# A helical minibinder against a PilZ domain

The binder covered a patch of β-strands and neighbouring loops on a PilZ domain-containing protein from Planctomycetota. This surface combined exposed hydrophobic side chains with charged ones, and the starting design, a helical minibinder of 65 residues, met it with helices 1, 2 and 4.

Target sequence: MSEERRVSPRFGTNFPVTLYVDGNTFPANSINLSERGVCCETTEYFPSFTPVKITLDLPVKNETVEGFGIIVRVRNGMSAGAKGKTYLTSIHFDDIDSDERQKIATYLSVAGNINVG

Starting binder sequence: MSFIEFIKKMNKEGLELLQKQLEEFEENPPESPEKILEMFKELASDEEAERLFEIFLFAWEEEND

Predicted complex (target, then binder):
């Protein structure tokens, strides 16, 4: 029954993400992206429902998306080796301006064409 | 009031309850997720309840793959 509870298409990604939490910035890299949220690999643990400001440095013509989100889920990261402990941090977008949402939608359109093969 | 401001103003007991409910939802999703929305509407404004519901659905959708 996955069509009725269909996930917004998630596309594997690897672009810089910056999280701003409690006056501090935390660099991260995206793992996947959809219109509803982003999963990124972080070195800091953030409990669910932590508010975050995010910046996505999309690999399209130096576009940067800024917006707000809520931490939804944190899982153990892919920490195979040199980086130490990492986390897979899922963020639901909450307060993103329509112009910024369009940047995400446009990027996902391009990524979908790339992934069709 | 933005949903982010709503979350920031929530007391610690309420926040912990949401975190626990999200964990339970991810582990044992209910047969009818819409019942979660009705429960949220009893605790918050309609707008805040709908945003909470979207967050729970988002978490569940990631769990399905």
């Amino acid at each position: 029954m996955s069509e009725e509870r269909r996930v917004s298409p998630r596309f594997g990604t690897n672009f810089p993400v910056t999280l701003y939490v409690d006056g501090n910035t935390f660099p991260a890299n995206s793992i996947n992206l959809s219109e509803r949220g982003v999963c990124c690999e972080t070195t800091e643990y953030f409990p669910s429902f932590t508010p975050v400001k995010i910046t996505l440095d999309l690999p399209v013509k130096n576009e940067t998306v800024e917006g707000f989100g809520i931490i939804v889920r944190v899982r153990n990261g892919m920490s195979a080796g040199a980086k130490g402990k990492t986390y897979l941090t899922s963020i639901h977008f909450d307060d993103i301006d329509s112009d910024e949402r369009q940047k995400i939608a446009t990027y996902l359109s391009v990524a979908g064409n790339i992934n069709v093969g | 009031m933005s949903f982010i401001e709503f979350i920031k103003k929530m007391n610690k007991e309420g926040l912990e309850l949401l975190q626990k409910q999200l964990e339970e939802f991810e582990e044992n999703p209910p047969e009818s997720p819409e019942k979660i929305l009705e429960m949220f509407k009893e605790l918050a404004s309609d707008e805040e309840a709908e945003r909470l519901f979207e967050i729970f659905l988002f978490a569940w959708e990631e769990e399905n793959d």

All structures here were computed, and every statement about binding is a prediction from a modelled interface, not a measurement. In each step, a script mutated the running best binder, and the variant was compared with that parent.

## Step 1: E23D

E23D shortened a glutamate in binder helix 2 that had no steady contact with the target. The variant was predicted to bind much more weakly and was dropped. It could not be placed reliably on the target, and the contacts did not explain why so small a change cost so much.

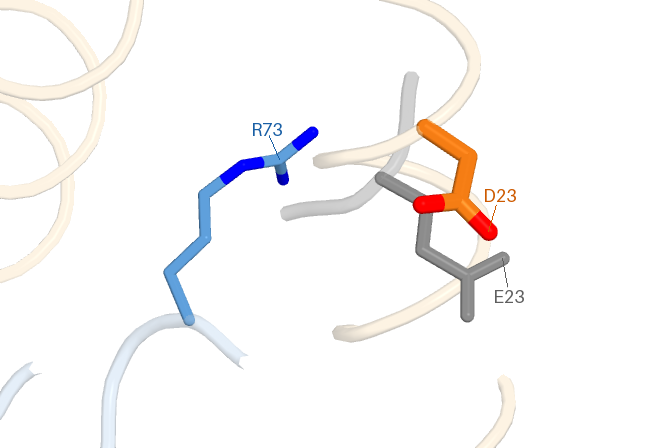
E23D near target R73, with the old side chain in gray, the new one in orange and the target residue in blue. The close-ups each come from a single predicted structure, whose polar contacts are dashed; the discussion ignores those that don't recur across predictions.

## Step 2: R51K and F56W

In helix 4, R51K replaced an arginine that formed a salt bridge with target D94, and F56W enlarged a ring that rested on target F49. Predicted binding was about the same, so the starting design remained the running best.

K51 made no steady contact, and W56 only grazed target F49 and V72. The binder shifted, bringing its F40 and L52 against target F49, which may have offset the losses.

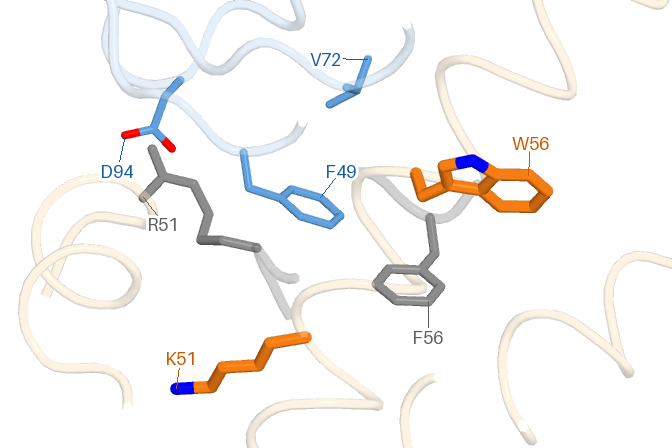
R51K and F56W with target F49, V72 and D94.

## Step 3: F3M, Q19F and E61D

F3M replaced a ring lying on target I70 and D94, Q19F removed a hydrogen bond to the backbone of target S48, and E61D shortened a side chain that brushed target residues R5 to S8. Together they gave a design predicted to bind much more weakly, and none was kept. No dependable complex emerged, and the loss could not be assigned to any one mutation.

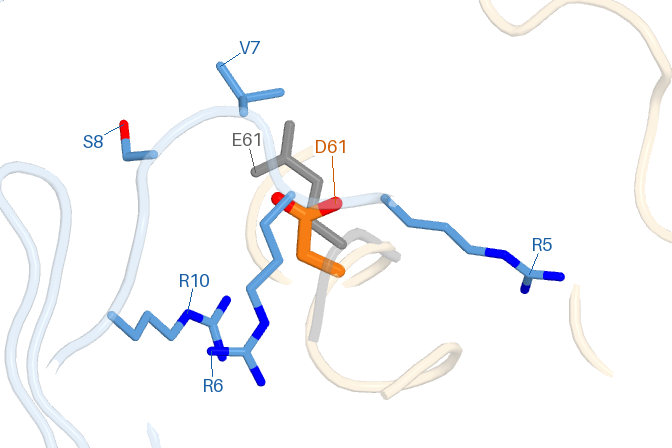
E61D beside target R5, R6, V7, S8 and R10.

## Step 4: F58W and E63D

F58W enlarged a helix 4 ring seated among target R36, G37, V72, I91 and H92, while E63D shortened an acid paired with target R73. The variant was predicted to bind about as tightly as the running best and was not adopted.

W58 kept those neighbours, reached target R10 and hydrogen-bonded to target S34, and D63 paired with target R73 and R75. Binder I55, however, came away from target F49 and I70, so the added polar contacts may have been paid for in hydrophobic packing.

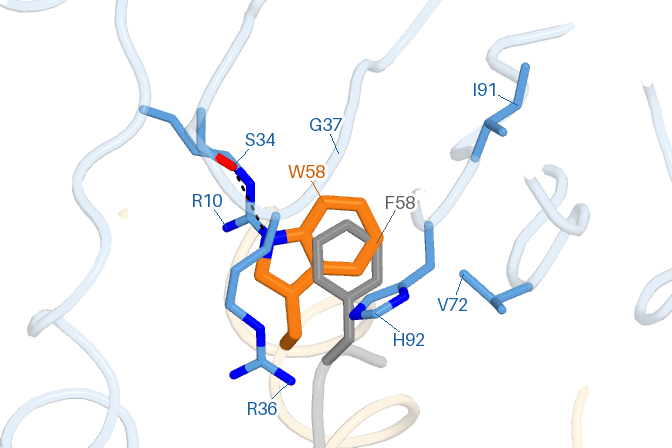
F58W among target R10, S34, R36, G37, V72, I91 and H92.

## Step 5: E26L

E26L put leucine in place of a helix 2 glutamate that only skimmed target V72 and R73. This design was predicted to bind more tightly and became the running best.

L26 packed against target R73, and binder D65 gained a salt bridge with target R6. Arginine carries a hydrocarbon stem beneath its charged tip, so a leucine lying along it may have served better than an acid that formed no salt bridge.

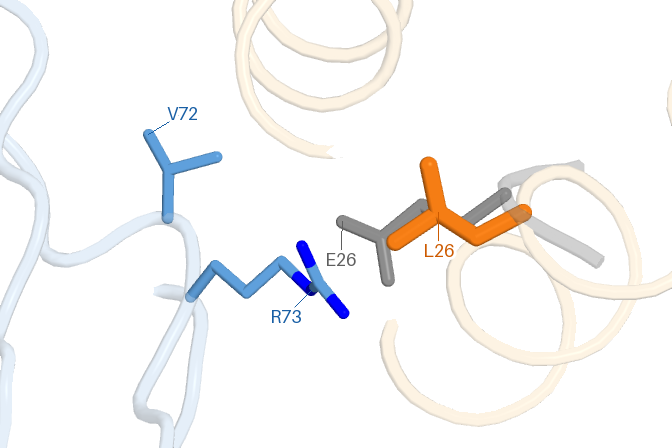
E26L with target V72 and R73.

## Step 6: E61I

E61I changed a helix 4 glutamate that now lay against target R6 and made a backbone hydrogen bond with target R10. The result was predicted to bind more weakly and was set aside.

I61 had no steady partner, and the salt bridge from binder D65 to target R6 disappeared. The likely cost was a looser hold on the target's N-terminal stretch.

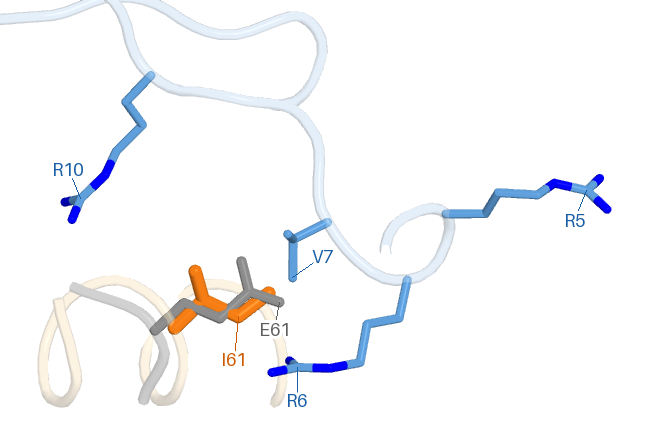
E61I beside target R5, R6, V7 and R10.

## Step 7: S2T and I55V

S2T altered a loop residue with no steady target contact, and I55V trimmed a helix 4 side chain touching target F49, I70, V72 and H92. With both, the binder was predicted to bind more tightly, and they were carried forward.

T2 hydrogen-bonded to target D94 and lay against D95, while binder F3 and I4 gained backbone hydrogen bonds to target D94. V55 touched only target I70. Better seating of the start of helix 1 was a plausible cause, though either mutation could have brought it about.

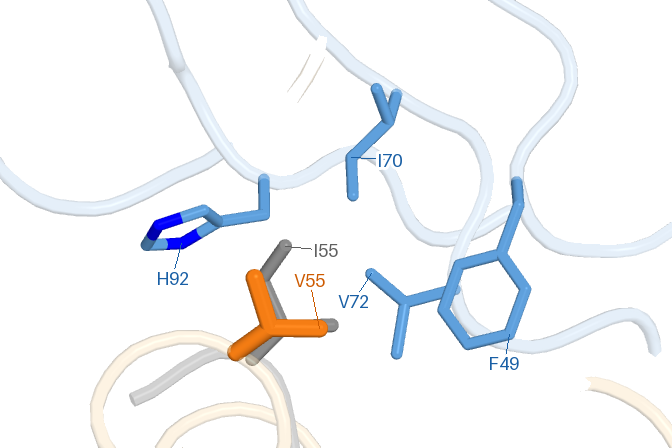
I55V with target F49, I70, V72 and H92.

## Step 8: A59V, E61Y and E63A

A59V, E61Y and E63A all fell in helix 4. Beforehand, A59 grazed target V72, E61 lay on target R5 and R6 and hydrogen-bonded to the backbone of V7, and E63 formed a salt bridge with target R5. The triple mutant was predicted to bind more tightly and took over as the running best.

V59 packed against target V72 and Y61 against target V7, while A63 hardly reached target R73. Binder E62 gained a salt bridge with that arginine. Removing the flanking acids may have helped E62 settle there, but this step alone could not separate the mutations.

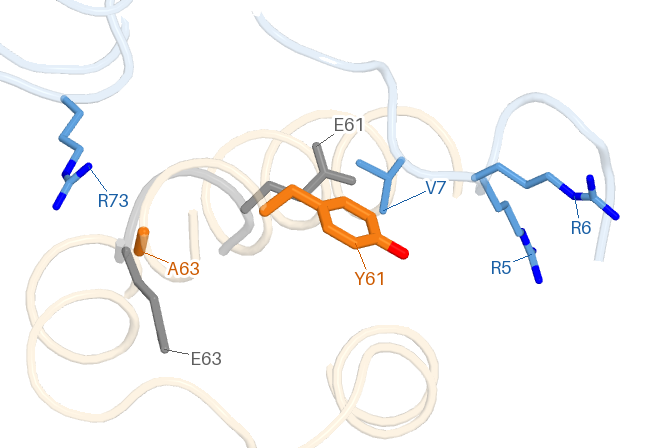
E61Y and E63A with target R5, R6, V7 and R73.

## Step 9: I7R

I7R put a charged residue in helix 1 where isoleucine had leaned on target F49. The prediction showed essentially no change in binding, and I7 stayed. R7 hydrogen-bonded to the backbone of target F49, perhaps making up for the packing it gave away.

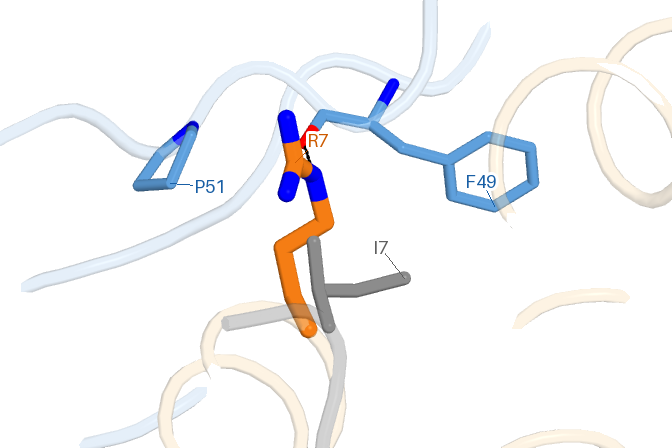
I7R with target F49 and P51.

## Step 10: K9A

K9A cut back a helix 1 lysine that had no lasting contact with the target. The alanine version was predicted to bind more weakly and was discarded.

A9 made no steady contact either, but binder L15 and Q19 lost their packing against target F49 as binder I4 and K8 gained contacts elsewhere. Any effect was probably indirect, through the way the helices sat.

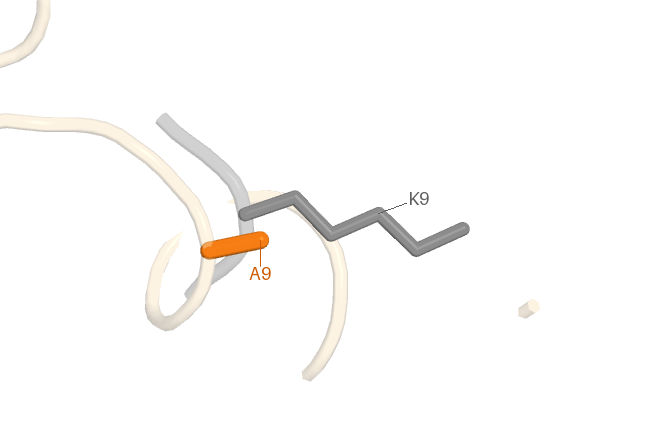
K9A, with no target residue close enough to be drawn.

## Step 11: E62D

E62D shortened a helix 4 acid that paired with target R73, hydrogen-bonded to target S90 and contacted target R10. Predicted binding held level, and the running best kept E62. D62 retained those partners and formed a salt bridge with target R10 too, suggesting that this basic site could accept a carboxylate at either length.

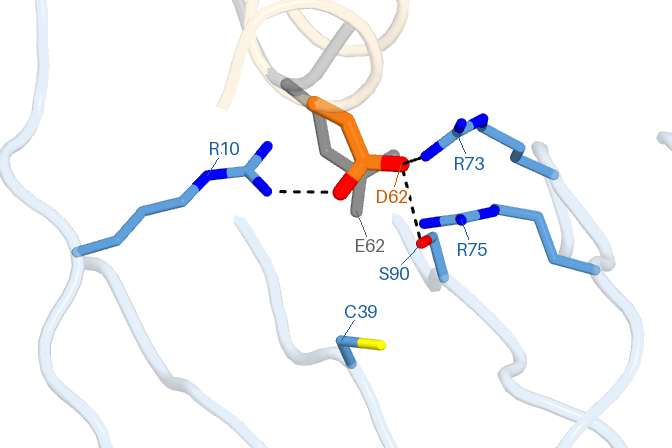
E62D among target R10, C39, R73, R75 and S90.

## Step 12: V59A

V59A restored the original alanine in helix 4, where valine had been pressing on target V72. The reverted design was predicted to bind more tightly and became the running best.

A59 scarcely touched target V72, but binder F58 and E62 now packed against target S90, and E62 gained a backbone hydrogen bond with target R73. The smaller residue probably let the helix lie closer. The gain in step 8 therefore seemed to belong to E61Y, E63A or both.

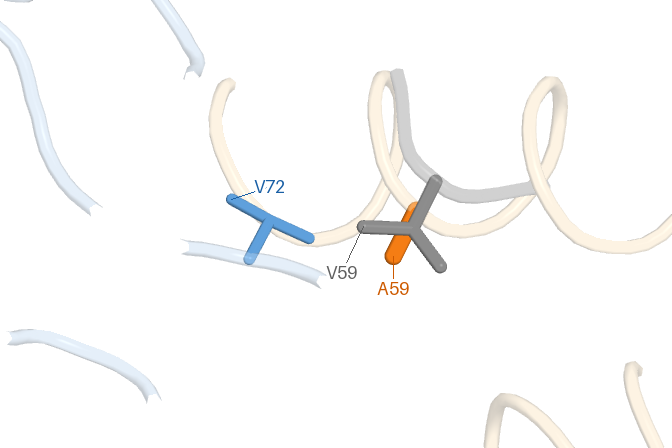
V59A beside target V72.

## Step 13: E54N

E54N exchanged a helix 4 glutamate, in only glancing contact with target H92, for a shorter, neutral residue. It was predicted to make the design bind much more weakly and was not kept.

N54 touched target H92 just as lightly, so local contacts did not explain the result. Farther away, binder F3 and I4 lost their backbone hydrogen bonds to target D94, which paired with binder R51 instead. The lost charge, or asparagine's poor fit to helices, may have prompted that rearrangement.

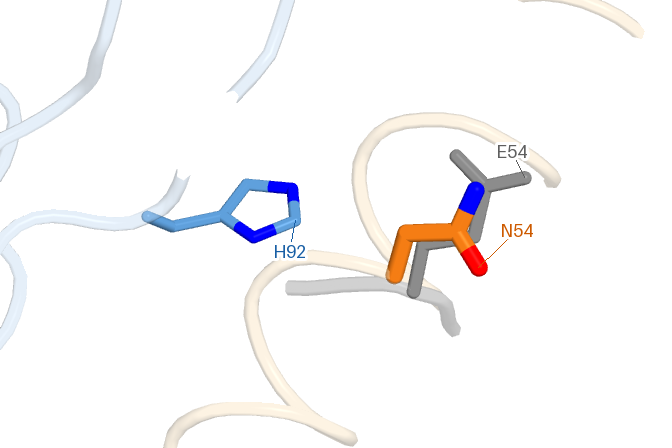
E54N beside target H92.

## Step 14: L15I

L15I moved the branch point of a helix 2 side chain that rested against target F49. The variant was predicted to bind neither more tightly nor more weakly, and L15 remained. I15 had no steady target contact, which suggested that this particular touch was dispensable while other residues surrounded the target's ring.

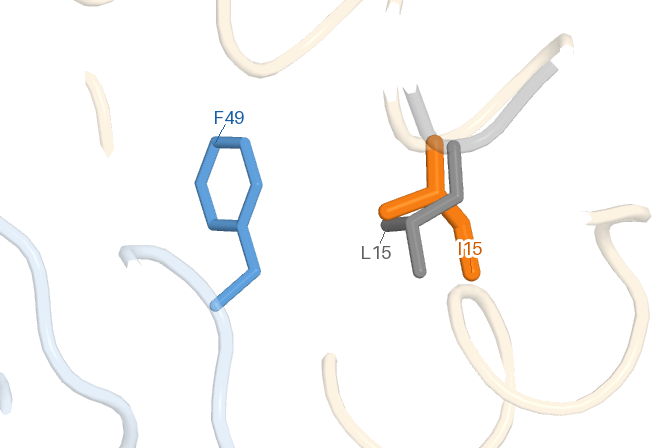
L15I beside target F49.

## Step 15: F3L and F56V

F3L replaced a helix 1 ring lying on target F49 and I70, and F56V replaced a helix 4 ring that just reached target F49. The double mutant was predicted to bind much more weakly, leaving the running best unchanged.

L3 kept target I70 and the backbone hydrogen bond to D94 but lost F49, and V56 had no steady partner. Binder E62 also lost its salt bridge with target R10. The smaller side chains may have underfilled the interface or the binder's own core, but neither mutation was tested alone.

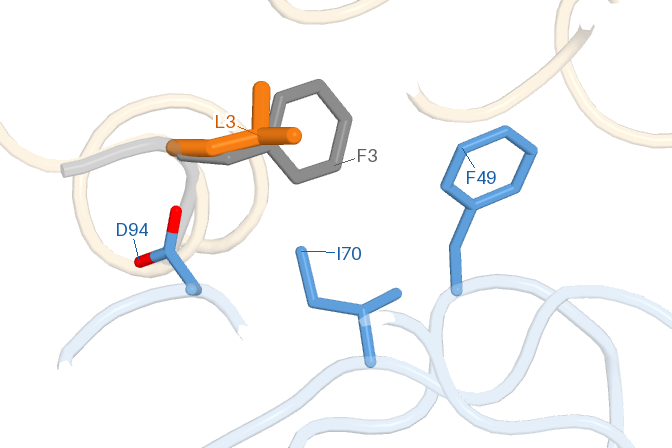
F3L with target F49, I70 and D94.

## Step 16: Q19K and V55E

Q19K changed a helix 2 glutamine that hydrogen-bonded to the backbone of target S48 and lay on F49, and V55E changed the helix 4 valine on target I70. This variant was predicted to bind much more weakly and was rejected.

Its position on the target was too uncertain for contacts to be read. Burying charge against hydrophobic residues is costly, which could have applied to either mutation.

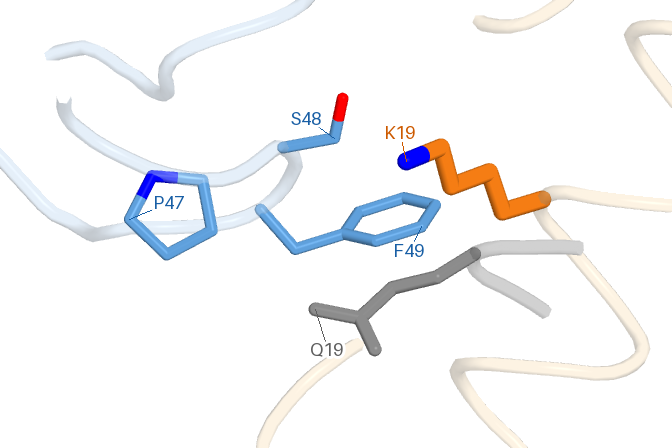
Q19K with target P47, S48 and F49.

## Step 17: D65P

D65P replaced the binder's C-terminal residue, which lay against target R10 and formed a salt bridge with it. Binding was predicted to stay much as it was, and D65 was retained. P65 only brushed the arginine. A salt bridge at a mobile, solvent-exposed chain end probably contributed little.

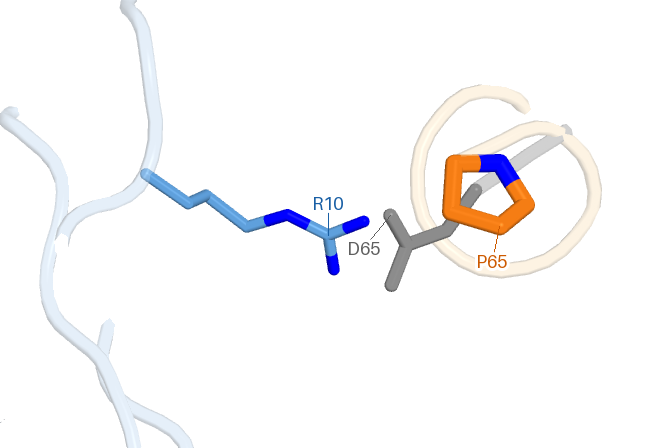
D65P beside target R10.

## Step 18: V55M

V55M put a longer, flexible side chain in helix 4 where valine sat on target I70. With methionine, the design was predicted to bind much more weakly, so valine stayed.

M55 left target I70 and reached F49, V72 and H92 instead. Touching more residues did not help, and the position seemed to suit a compact, β-branched side chain resting on target I70.

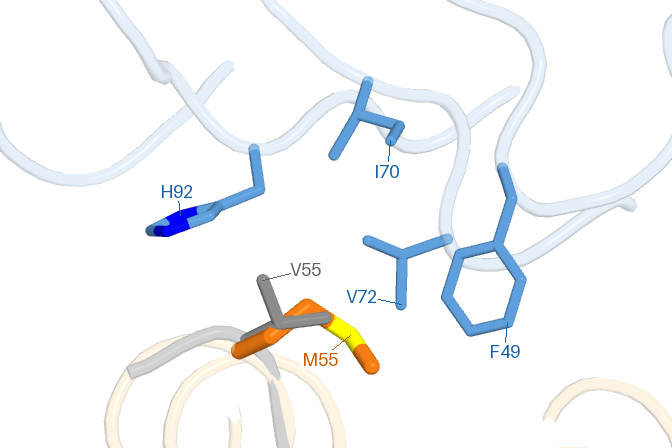
V55M among target F49, I70, V72 and H92.

## Step 19: L22Q, E54L and E62F

L22Q replaced a helix 2 leucine lying on target F49 and V72. In helix 4, E54L changed the glutamate that skimmed target H92, and E62F removed the acid held by target R10, R73 and S90. The combination was predicted to bind much more weakly and was dropped.

No reliable bound arrangement was found. A polar group on the hydrophobic patch and an uncharged ring between the arginines were both plausible causes, as was the loss of binder E54.

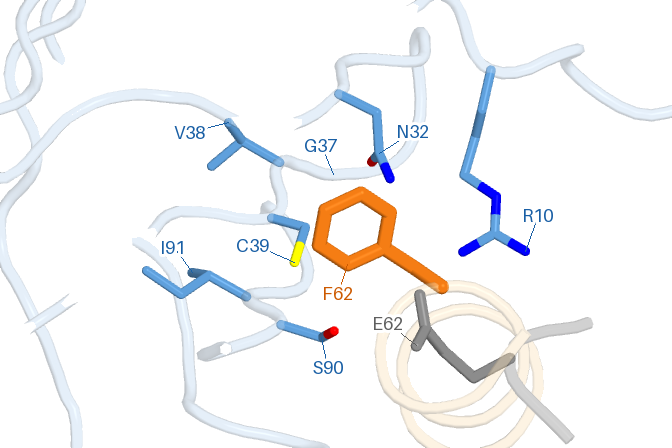
E62F, with the variant laid onto the earlier design's pose, among target R10, N32, G37, V38, C39, S90 and I91.

## The final design: S2T, E26L, I55V, E61Y and E63A

The best design overall came from step 12 and carried S2T, E26L, I55V, E61Y and E63A. It was predicted to bind much more tightly than the starting design, and its interface was modelled with confidence.

Final binder sequence: MTFIEFIKKMNKEGLELLQKQLEEFLENPPESPEKILEMFKELASDEEAERLFEVFLFAWYEAND

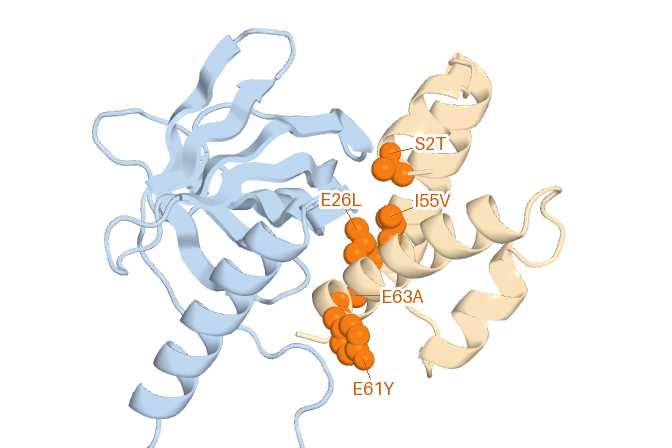
The whole final complex, with the target in pale blue, the binder in pale orange and the side chains that differ from the start as orange spheres.

## What the predictions favored

The predictions favored a hydrophobic face over target F49, I70 and V72. Binder F3, I7, L15, L18 and L22 surrounded target F49, although positions 7 and 15 tolerated change, and binder Q19 added a hydrogen bond to the backbone of target S48. Binder I4 and a compact valine at 55 covered target I70. An aromatic ring at binder position 58 lay by target I91 and H92, and alanine did better than valine at 59.

Around that face, the preferred designs held target D94 through backbone hydrogen bonds from binder residues 3 and 4, with T2 alongside. They placed an acid at 62 among target R10, R73 and S90, and a leucine at 26 against target R73. Binder Y61, resting on target V7, was favored together with A63.

The single changes to avoid, by prediction, were methionine at binder position 55, isoleucine at 61, and K9A, E23D and E54N, which were costly even though those residues had little or no target contact. Combinations that removed binder F3, put charges at 19 and 55, or replaced L22, E54 and E62 together were also strongly disfavored.